Mutating a nanobody against a bacterial macro domain

The nanobody covers a surface of this bacterial macro domain-containing protein that is made mostly of loops. A glycine-rich loop and a loop bearing isoleucine and phenylalanine lie in the middle, with helix ends and polar side chains around them.

Target sequence: MSENEVITSRLHAVQVEVALVLGDLTVEVVDAIVNAANNHLAHGGGVAGAICRRGGPSIQRESYTRAPVPVGEATWTSAGDLNAKYVIHAVGPRWGEGDEDEKLANAVQSSLDIANRPDLEIKTVSMPAISTGIFGFPLKRAAEVILSAIHDWLNSHPDTQLKIIRLCLFDRQTLNTFDSLLDDCFGD

Starting nanobody: QVQLVESGGGLVQAGGSLRLSCAASGSISSIDEMGWYRQAPGKERELVAAIELGNGFTYYADSVKGRFTISRDNAKNTVYLQMNSLKPEDTAVYYCAASDGYKQLLYWGQGTQVTVSS

Predicted starting complex, target first:
């Protein structure tokens, strides 16, 4: 686990790479890291907790000035000591609340909308499997929704400045699930 | 490796109370979120309550808000679910879950049965 590894990638027709990365999101070297946030932007556990532990307290302080953020939406903060310029805080659904697929897709696409802002000058973004921790989104279903949301977003933003969207997944089982679905969404 | 041991389940009349406990042990230093799921026969497993261990932020499913309380005892590495005003609809196997934050892995207990008689 000392370094992140690109396992698979595909080039979307709009010339943006979508990569599956095995590793730790908090050590990614990218312009923006996407946080799997709750709607209060209280970063006490999960990916959010790891981001704040590595990045330092400024991320949480800035987040409180932007909270609350509705499920399906996103905001952004500075990235503190992380190897990124920004953290994009995307708020995914909890499984069982209703309309979870739409809400997860919206959270992914809201984060890409922020990453696509010209004034932020983001070309590389790394995101986790949003909502698949304690929020309980079933892994395979979440992977289908996330990959389809990225694909659809790219189709509707052919002039995007983004060069790479990385899906950074800590464990092999999660990565294998996304890998098994990658060609269905981004297939040859 | 993380081990989760649930206790406190049983049979109770409607309107009664139970307290579930989940003790965590093993390689728990990176566990930063814990919670309770339940699964009734023929139904999908659903998240009931969760707590972020670093800041105490809690989540409750709508069906249990106001009746159930999740809490923690950091000294014992134990999470509790206090279940009040129990209804027959709360009958299920209750599973403790723990999350290793950036691995996005859930560890599961073996489950404890809660049966609410009318």
């Amino acid at each position: 686990m000392s370094e992140n590894e690109v396992i698979t990638s595909r080039l979307h027709a709009v010339q943006v790479e979508v990569a599956l990365v095995l590793g730790d999101l908090t050590v990614e070297v990218v312009d923006a890291i996407v946080n799997a946030a709750n709607n209060h932007l209280a970063h006490g556990g999960g990916v959010a907790g790891a981001i704040c532990r590595r990045g330092g307290p400024s991320i949480q302080r800035e987040s409180y000035t932007r909270a609350p953020v509705p499920v399906g939406e996103a905001t952004w903060t500075s990235a503190g000591d992380l190897n990124a310029k920004y953290v994009i805080h995307a708020v995914g659904p909890r499984w069982g609340e209703g309309d979870e697929d739409e809400k997860l897709a919206n959270a992914v696409q809201s984060s890409l909308d922020i990453a696509n802002r010209p004034d932020l000058e983001i070309k590389t973004v790394s995101m986790p499997a949003i909502s698949t921790g304690i929020f309980g989104f079933p892994l395979k279903r979440a992977a289908e929704v996330i990959l389809s949301a990225i694909h659809d977003w790219l189709n509707s933003h052919p002039d995007t400045q983004l060069k790479i969207i990385r899906l950074c997944l800590f464990d092999r089982q999660t990565l294998n699930t996304f890998d098994s679905l990658l060609d269905d969404c981004f297939g040859d | 490796q993380v081990q989760l041991v649930e206790s406190g389940g049983g049979l109770v009349q409607a309107g009664g109370s139970l307290r579930l406990s989940c003790a965590a042990s093993g390689s728990i230093s990176s566990i930063d979120e814990m919670g309770w799921y339940r699964q009734a026969p023929g139904k999908e497993r659903e998240l009931v309550a969760a707590i972020e261990l670093g800041n105490g932020f809690t989540y409750y499913a709508d069906s249990v808000k106001g009746r159930f309380t999740i809490s923690r005892d950091n000294a014992k590495n134990t999470v509790y679910l206090q279940m009040n005003s129990l209804k027959p609809e709360d009958t299920a196997v209750y599973y403790c879950a723990a999350s290793d934050g950036y691995k996005q892995l859930l560890y599961w207990g073996q489950g404890t049965q809660v049966t609410v008689s009318s």

Numbering runs sequentially along each chain, without an antibody scheme. All structures and outcomes here come from computational prediction, not from experiment.

At the start, the binder's CDR1 and CDR2 meet the target's G44 to G46 loop and its neighbors, while CDR3 reaches across the target's V47, A50, I134 and F170.

Trial 1 changes the binder's F to Y at position 57 and L to Y at position 105, and the predicted effect is unfavorable for binding. In CDR2, F57 lies against the target's N38, H40 and A42; the tyrosine hydrogen-bonds to H40 but leaves the other two. In CDR3, L105 rests on the target's D171, which Y105 only grazes. Either loss could outweigh the new bond.

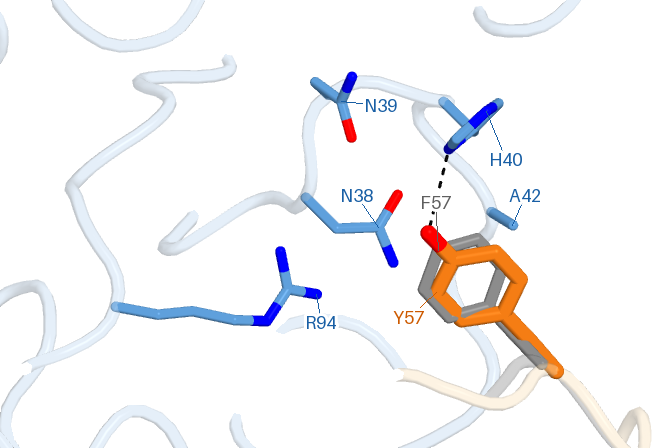
F57Y beside the target's N38, H40 and A42, with the old side chain gray, the new one orange and target residues blue. Throughout, dashed lines are the polar contacts of just the one model drawn; the description keeps to bonds found in a majority of the models.

Following trial 2, F to K at position 57 and G to N at position 101, predicted binding is sharply reduced. The variant has no reliable pose, so its contacts are unknown. Lysine replaces a flat ring with a flexible, charged chain, and asparagine adds bulk where CDR3 passes close to the target's G46 and V47.

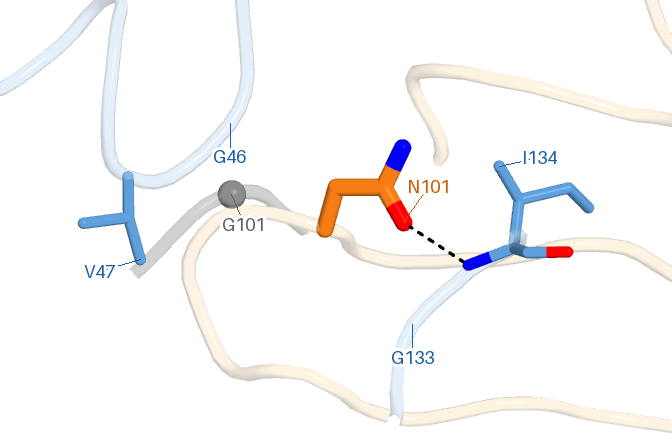
G101N with the target's G46, V47, G133 and I134.

Against the best design so far, still the starting one, trial 3's F to W at position 57 and Y to P at position 59 lower predicted affinity. The placement is again uncertain. Tryptophan may be too large for the patch around the target's H40, while proline removes the ring lying on the target's R94 and could distort the binder's strand.

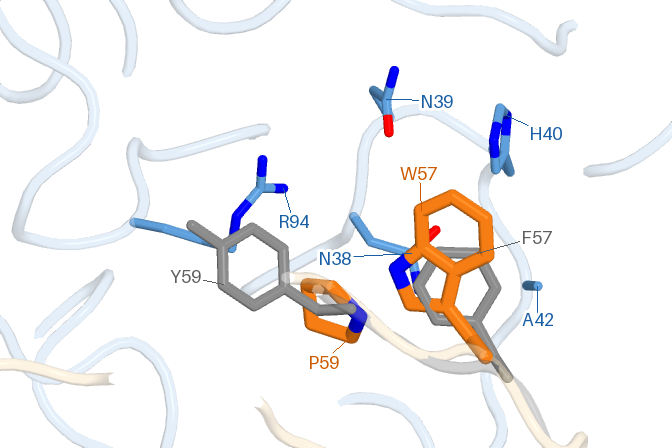
F57W and Y59P with the target's N38, H40, A42 and R94.

Trial 4, D to N at position 32 and E to W at position 33, is computed to be strongly unfavorable for binding. In CDR1, D32 sits on the target's G45, hydrogen-bonds to the G46 backbone and forms a salt bridge with R53, while E33 lies against the target's I134. No dependable pose emerges, but neutral asparagine cannot keep a salt bridge, and tryptophan may crowd I134.

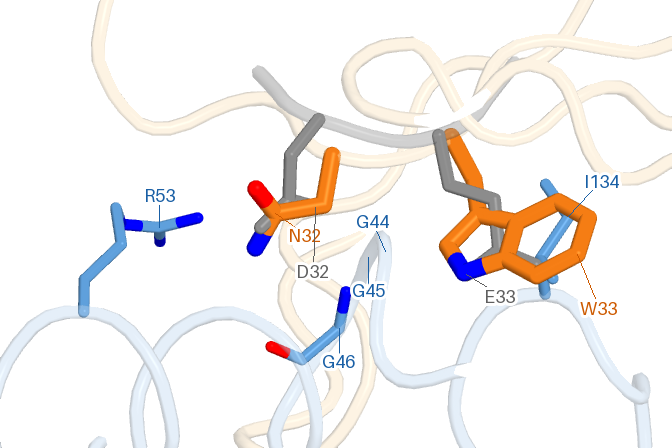
D32N and E33W, laid onto the earlier design's pose, with the target's G45, G46, R53 and I134.

After F to A at position 57 and Y to R at position 102 in trial 5, modelled binding falls steeply, and the binder cannot be placed with confidence. Alanine removes the ring from the target's H40 patch. The original Y102 in CDR3 covers the target's D24, A50 and F170, and arginine may suit that partly nonpolar site poorly, especially with the target's R53 nearby.

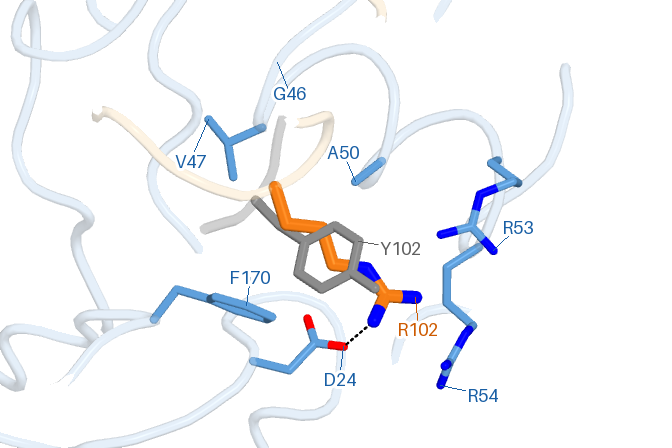
Y102R with the target's D24, A50, R53 and F170.

Relative to the best design so far, trial 6's Y to I at position 102 and K to F at position 103 lower expected affinity. I102 leaves the target's A50 and merely brushes D24, R53 and F170. F103 rests on F170, as the lysine does. Isoleucine branches right beside the backbone and may lack the reach for this site, though losing the lysine's charge could also matter.

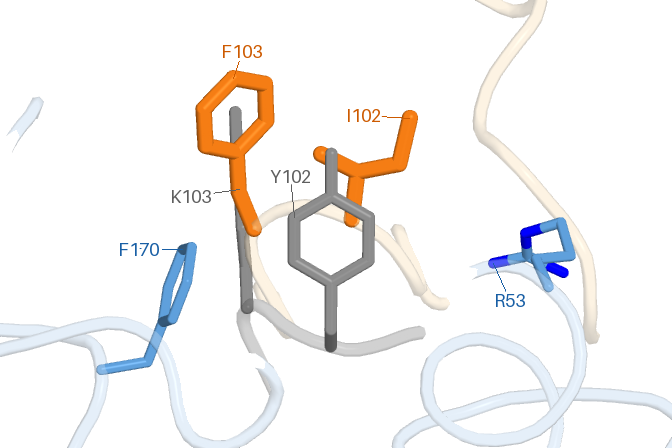
Y102I and K103F with the target's R53 and F170, the old binder laid onto the new pose.

Trial 7 brings E to V at position 33 and E to D at position 52, with an unfavorable predicted effect. In CDR2, E52 hydrogen-bonds to the target's N38 and the G44 backbone while lying along G44 and G45. The variant's pose is unresolved. Aspartate keeps the charge but may be too short to make those bonds, and valine shortens the side chain that meets the target's I134.

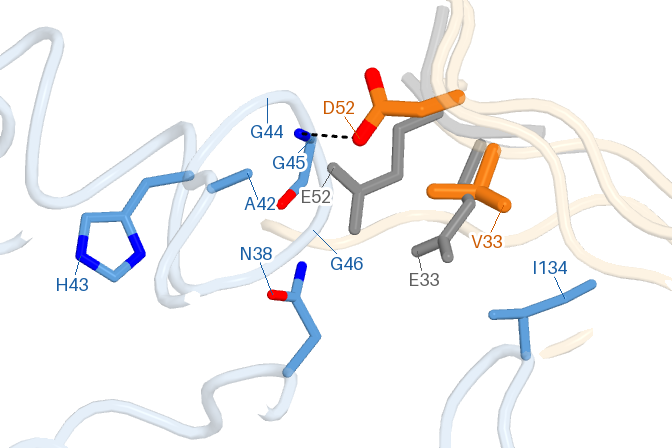
E33V and E52D with the target's N38, G44, G45 and I134.

Following trial 8, N to S at position 55 and F to I at position 57, computed binding is reduced. N55 lies against the target's G44, but serine scarcely reaches it. I57 loses the target's N38 and H40 and only skims A42. Both replacements are smaller, and a hydrophobic side chain alone seems no substitute for the ring.

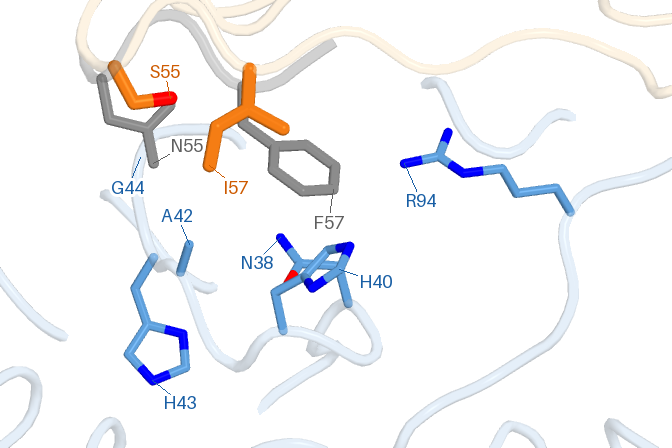
N55S and F57I with the target's N38, H40, A42 and G44.

With the best design so far as baseline, trial 9's G to T at position 101 and L to V at position 106 greatly lower predicted affinity. There is no trustworthy pose to inspect. Threonine, like the earlier asparagine, adds a side chain beside the target's G46 and V47 and restricts the CDR3 backbone. Valine may also fall short of the target's I134, on which L106 rests.

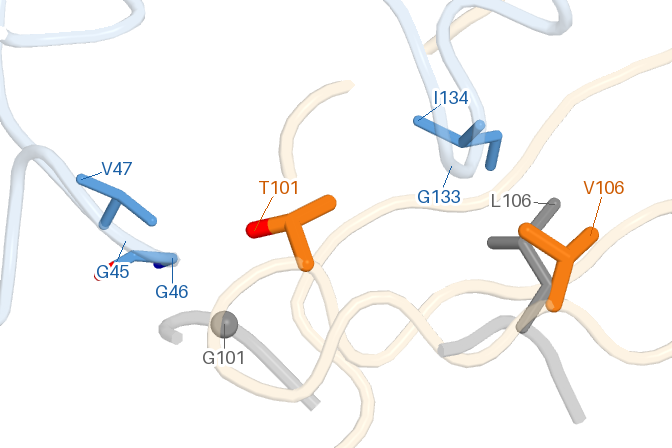
G101T and L106V with the target's G46, V47 and I134.

Trial 10, Y to K at position 59 and Y to W at position 102, is predicted to be strongly unfavorable, and it leaves the pose in doubt. Lysine would put a positive charge next to the target's R94, and tryptophan may overfill the space by the target's A50 and F170.

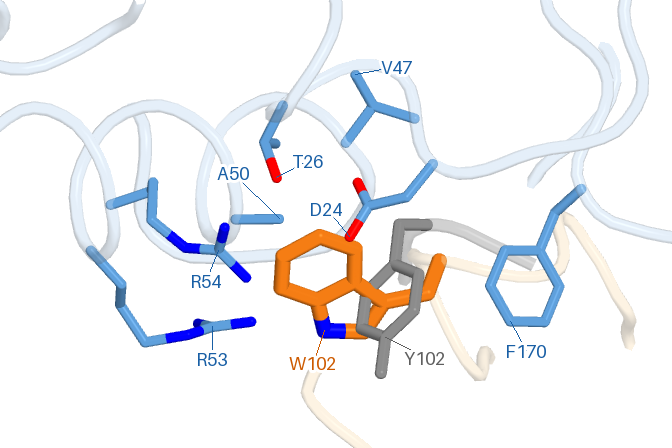
Y102W with the target's D24, A50, R53 and F170.

Following trial 11, F to Y at position 57 and Y to L at position 102, predicted binding is enhanced. This time Y57 hydrogen-bonds to the target's H40 while staying against N38, H40 and A42. L102 keeps the target's A50 and F170, plausibly a good nonpolar match. The binder's G54 also gains a backbone hydrogen bond with the target's G44, and its framework E44 bonds to the target's W95. Since F57Y also appears in trial 1, its partner seems to matter, but neither mutation is tested alone. Both carry forward in the new best design so far.

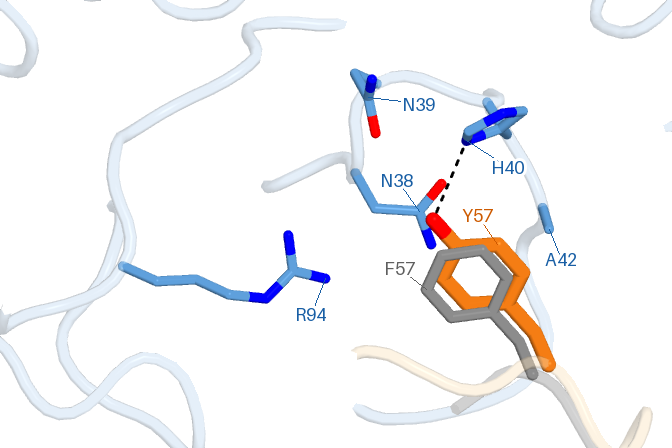
F57Y with the target's N38, H40 and A42.

Against that new baseline, trial 12's D to E at position 100 and K to R at position 103 raise predicted affinity. Neither acid at 100 makes a lasting target contact, and arginine lies on the target's F170 just as lysine does, so the direct contacts do not explain the gain. CDR3 may instead settle differently: L102 picks up the target's T26 and V47, and L105 its Q173, while S99 leaves the target's I134 and Q104 leaves its V47. Both mutations are kept in the best design so far.

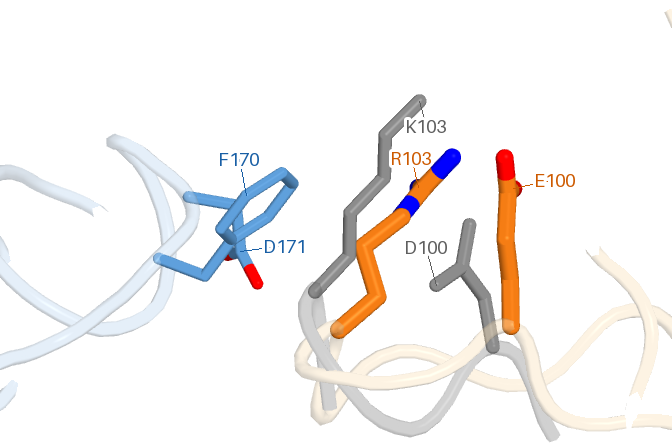
D100E and K103R with the target's F170 and D171.

Trial 13, E to Q at position 52 and L to F at position 102, is unfavorable for modelled binding. Q52 bonds to the backbone of the target's A42 and G44 but loses N38 and G45, and the binder's G54 and N55 lose their hold on G44. F102 retains the target's D24, A50 and F170 but gives up T26 and V47. The acid may help seat CDR2, and leucine may fit more closely than a rigid ring.

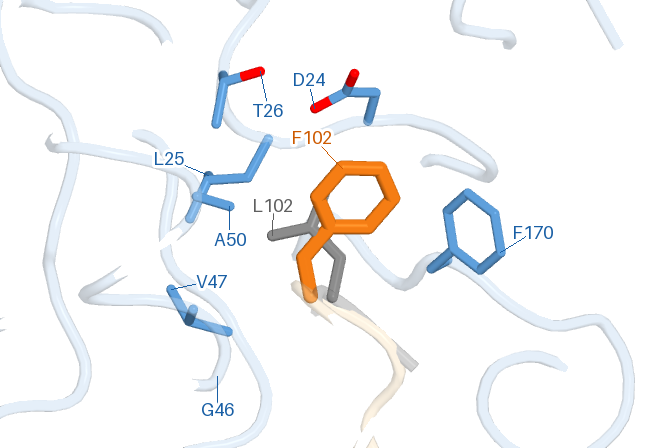
L102F with the target's D24, T26, V47, A50 and F170.

After G to W at position 101 and L to M at position 102 in trial 14, expected binding drops sharply. W101 now presses on the target's A50, and M102 keeps most of leucine's partners, exchanging the target's T26 for L25. The contacts alone do not account for so large a fall. Every variant that replaces G101 fares much worse, which suggests the loop needs glycine's size or flexibility, though each carries a second mutation.

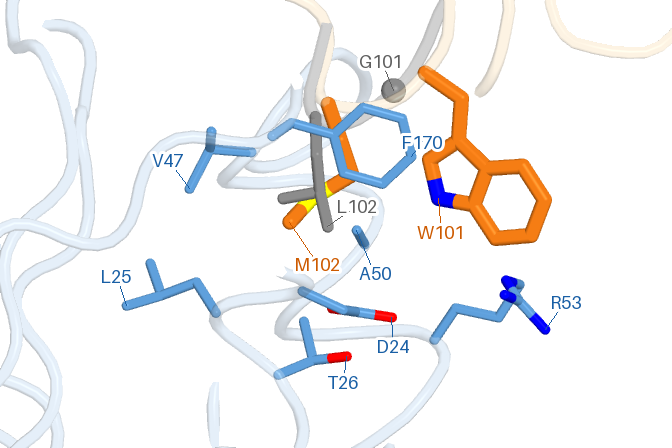
G101W and L102M with the target's L25, T26, V47, A50 and F170.

Compared with the best design so far, trial 15's L to F at position 53 and Y to V at position 59 keep predicted affinity near baseline. The binder's residue 53 hardly meets the target's G44 in either form, and valine still rests on the target's R94, so a ring appears unnecessary at 59. Neither mutation is carried forward.

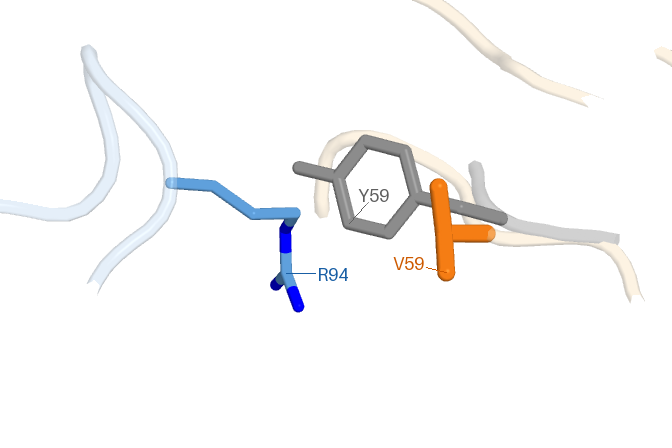
Y59V with the target's R94.

The best design overall comes from trial 12 and carries F57Y, D100E, Y102L and K103R. It is predicted to bind far better than the start, with a confidently modelled interface, although the Y57 hydrogen bond to the target's H40 is not evident in the final model.

Final nanobody: QVQLVESGGGLVQAGGSLRLSCAASGSISSIDEMGWYRQAPGKERELVAAIELGNGYTYYADSVKGRFTISRDNAKNTVYLQMNSLKPEDTAVYYCAASEGLRQLLYWGQGTQVTVSS

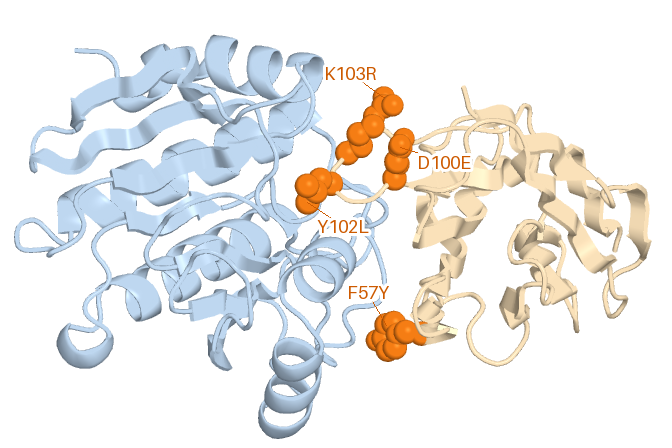
The whole final complex, with the target pale blue, the binder pale orange and the side chains that differ from the start as orange spheres.

Bearing in mind that all mutations come in pairs, the predictions favor acids along the target's glycine-rich loop: the binder's D32 against G46 and R53, and its E52 against N38 and G44. They favor a ring of tyrosine or phenylalanine size at binder position 57, over the target's N38, H40 and A42, while position 59 tolerates valine on R94. In CDR3 they favor glycine at 101, leucine at 102 among the target's T26, V47, A50 and F170, and arginine at 103 on F170, accompanied by glutamate at 100. Leucines at 105 and 106 cover the target's D171 and I134, with the binder's E33 and framework Y37 also holding I134. The predictions argue against any side chain at 101, a charged or very bulky one at 102, removing the ring at 57, proline or lysine at 59, and neutralizing or shortening the acids that face the target.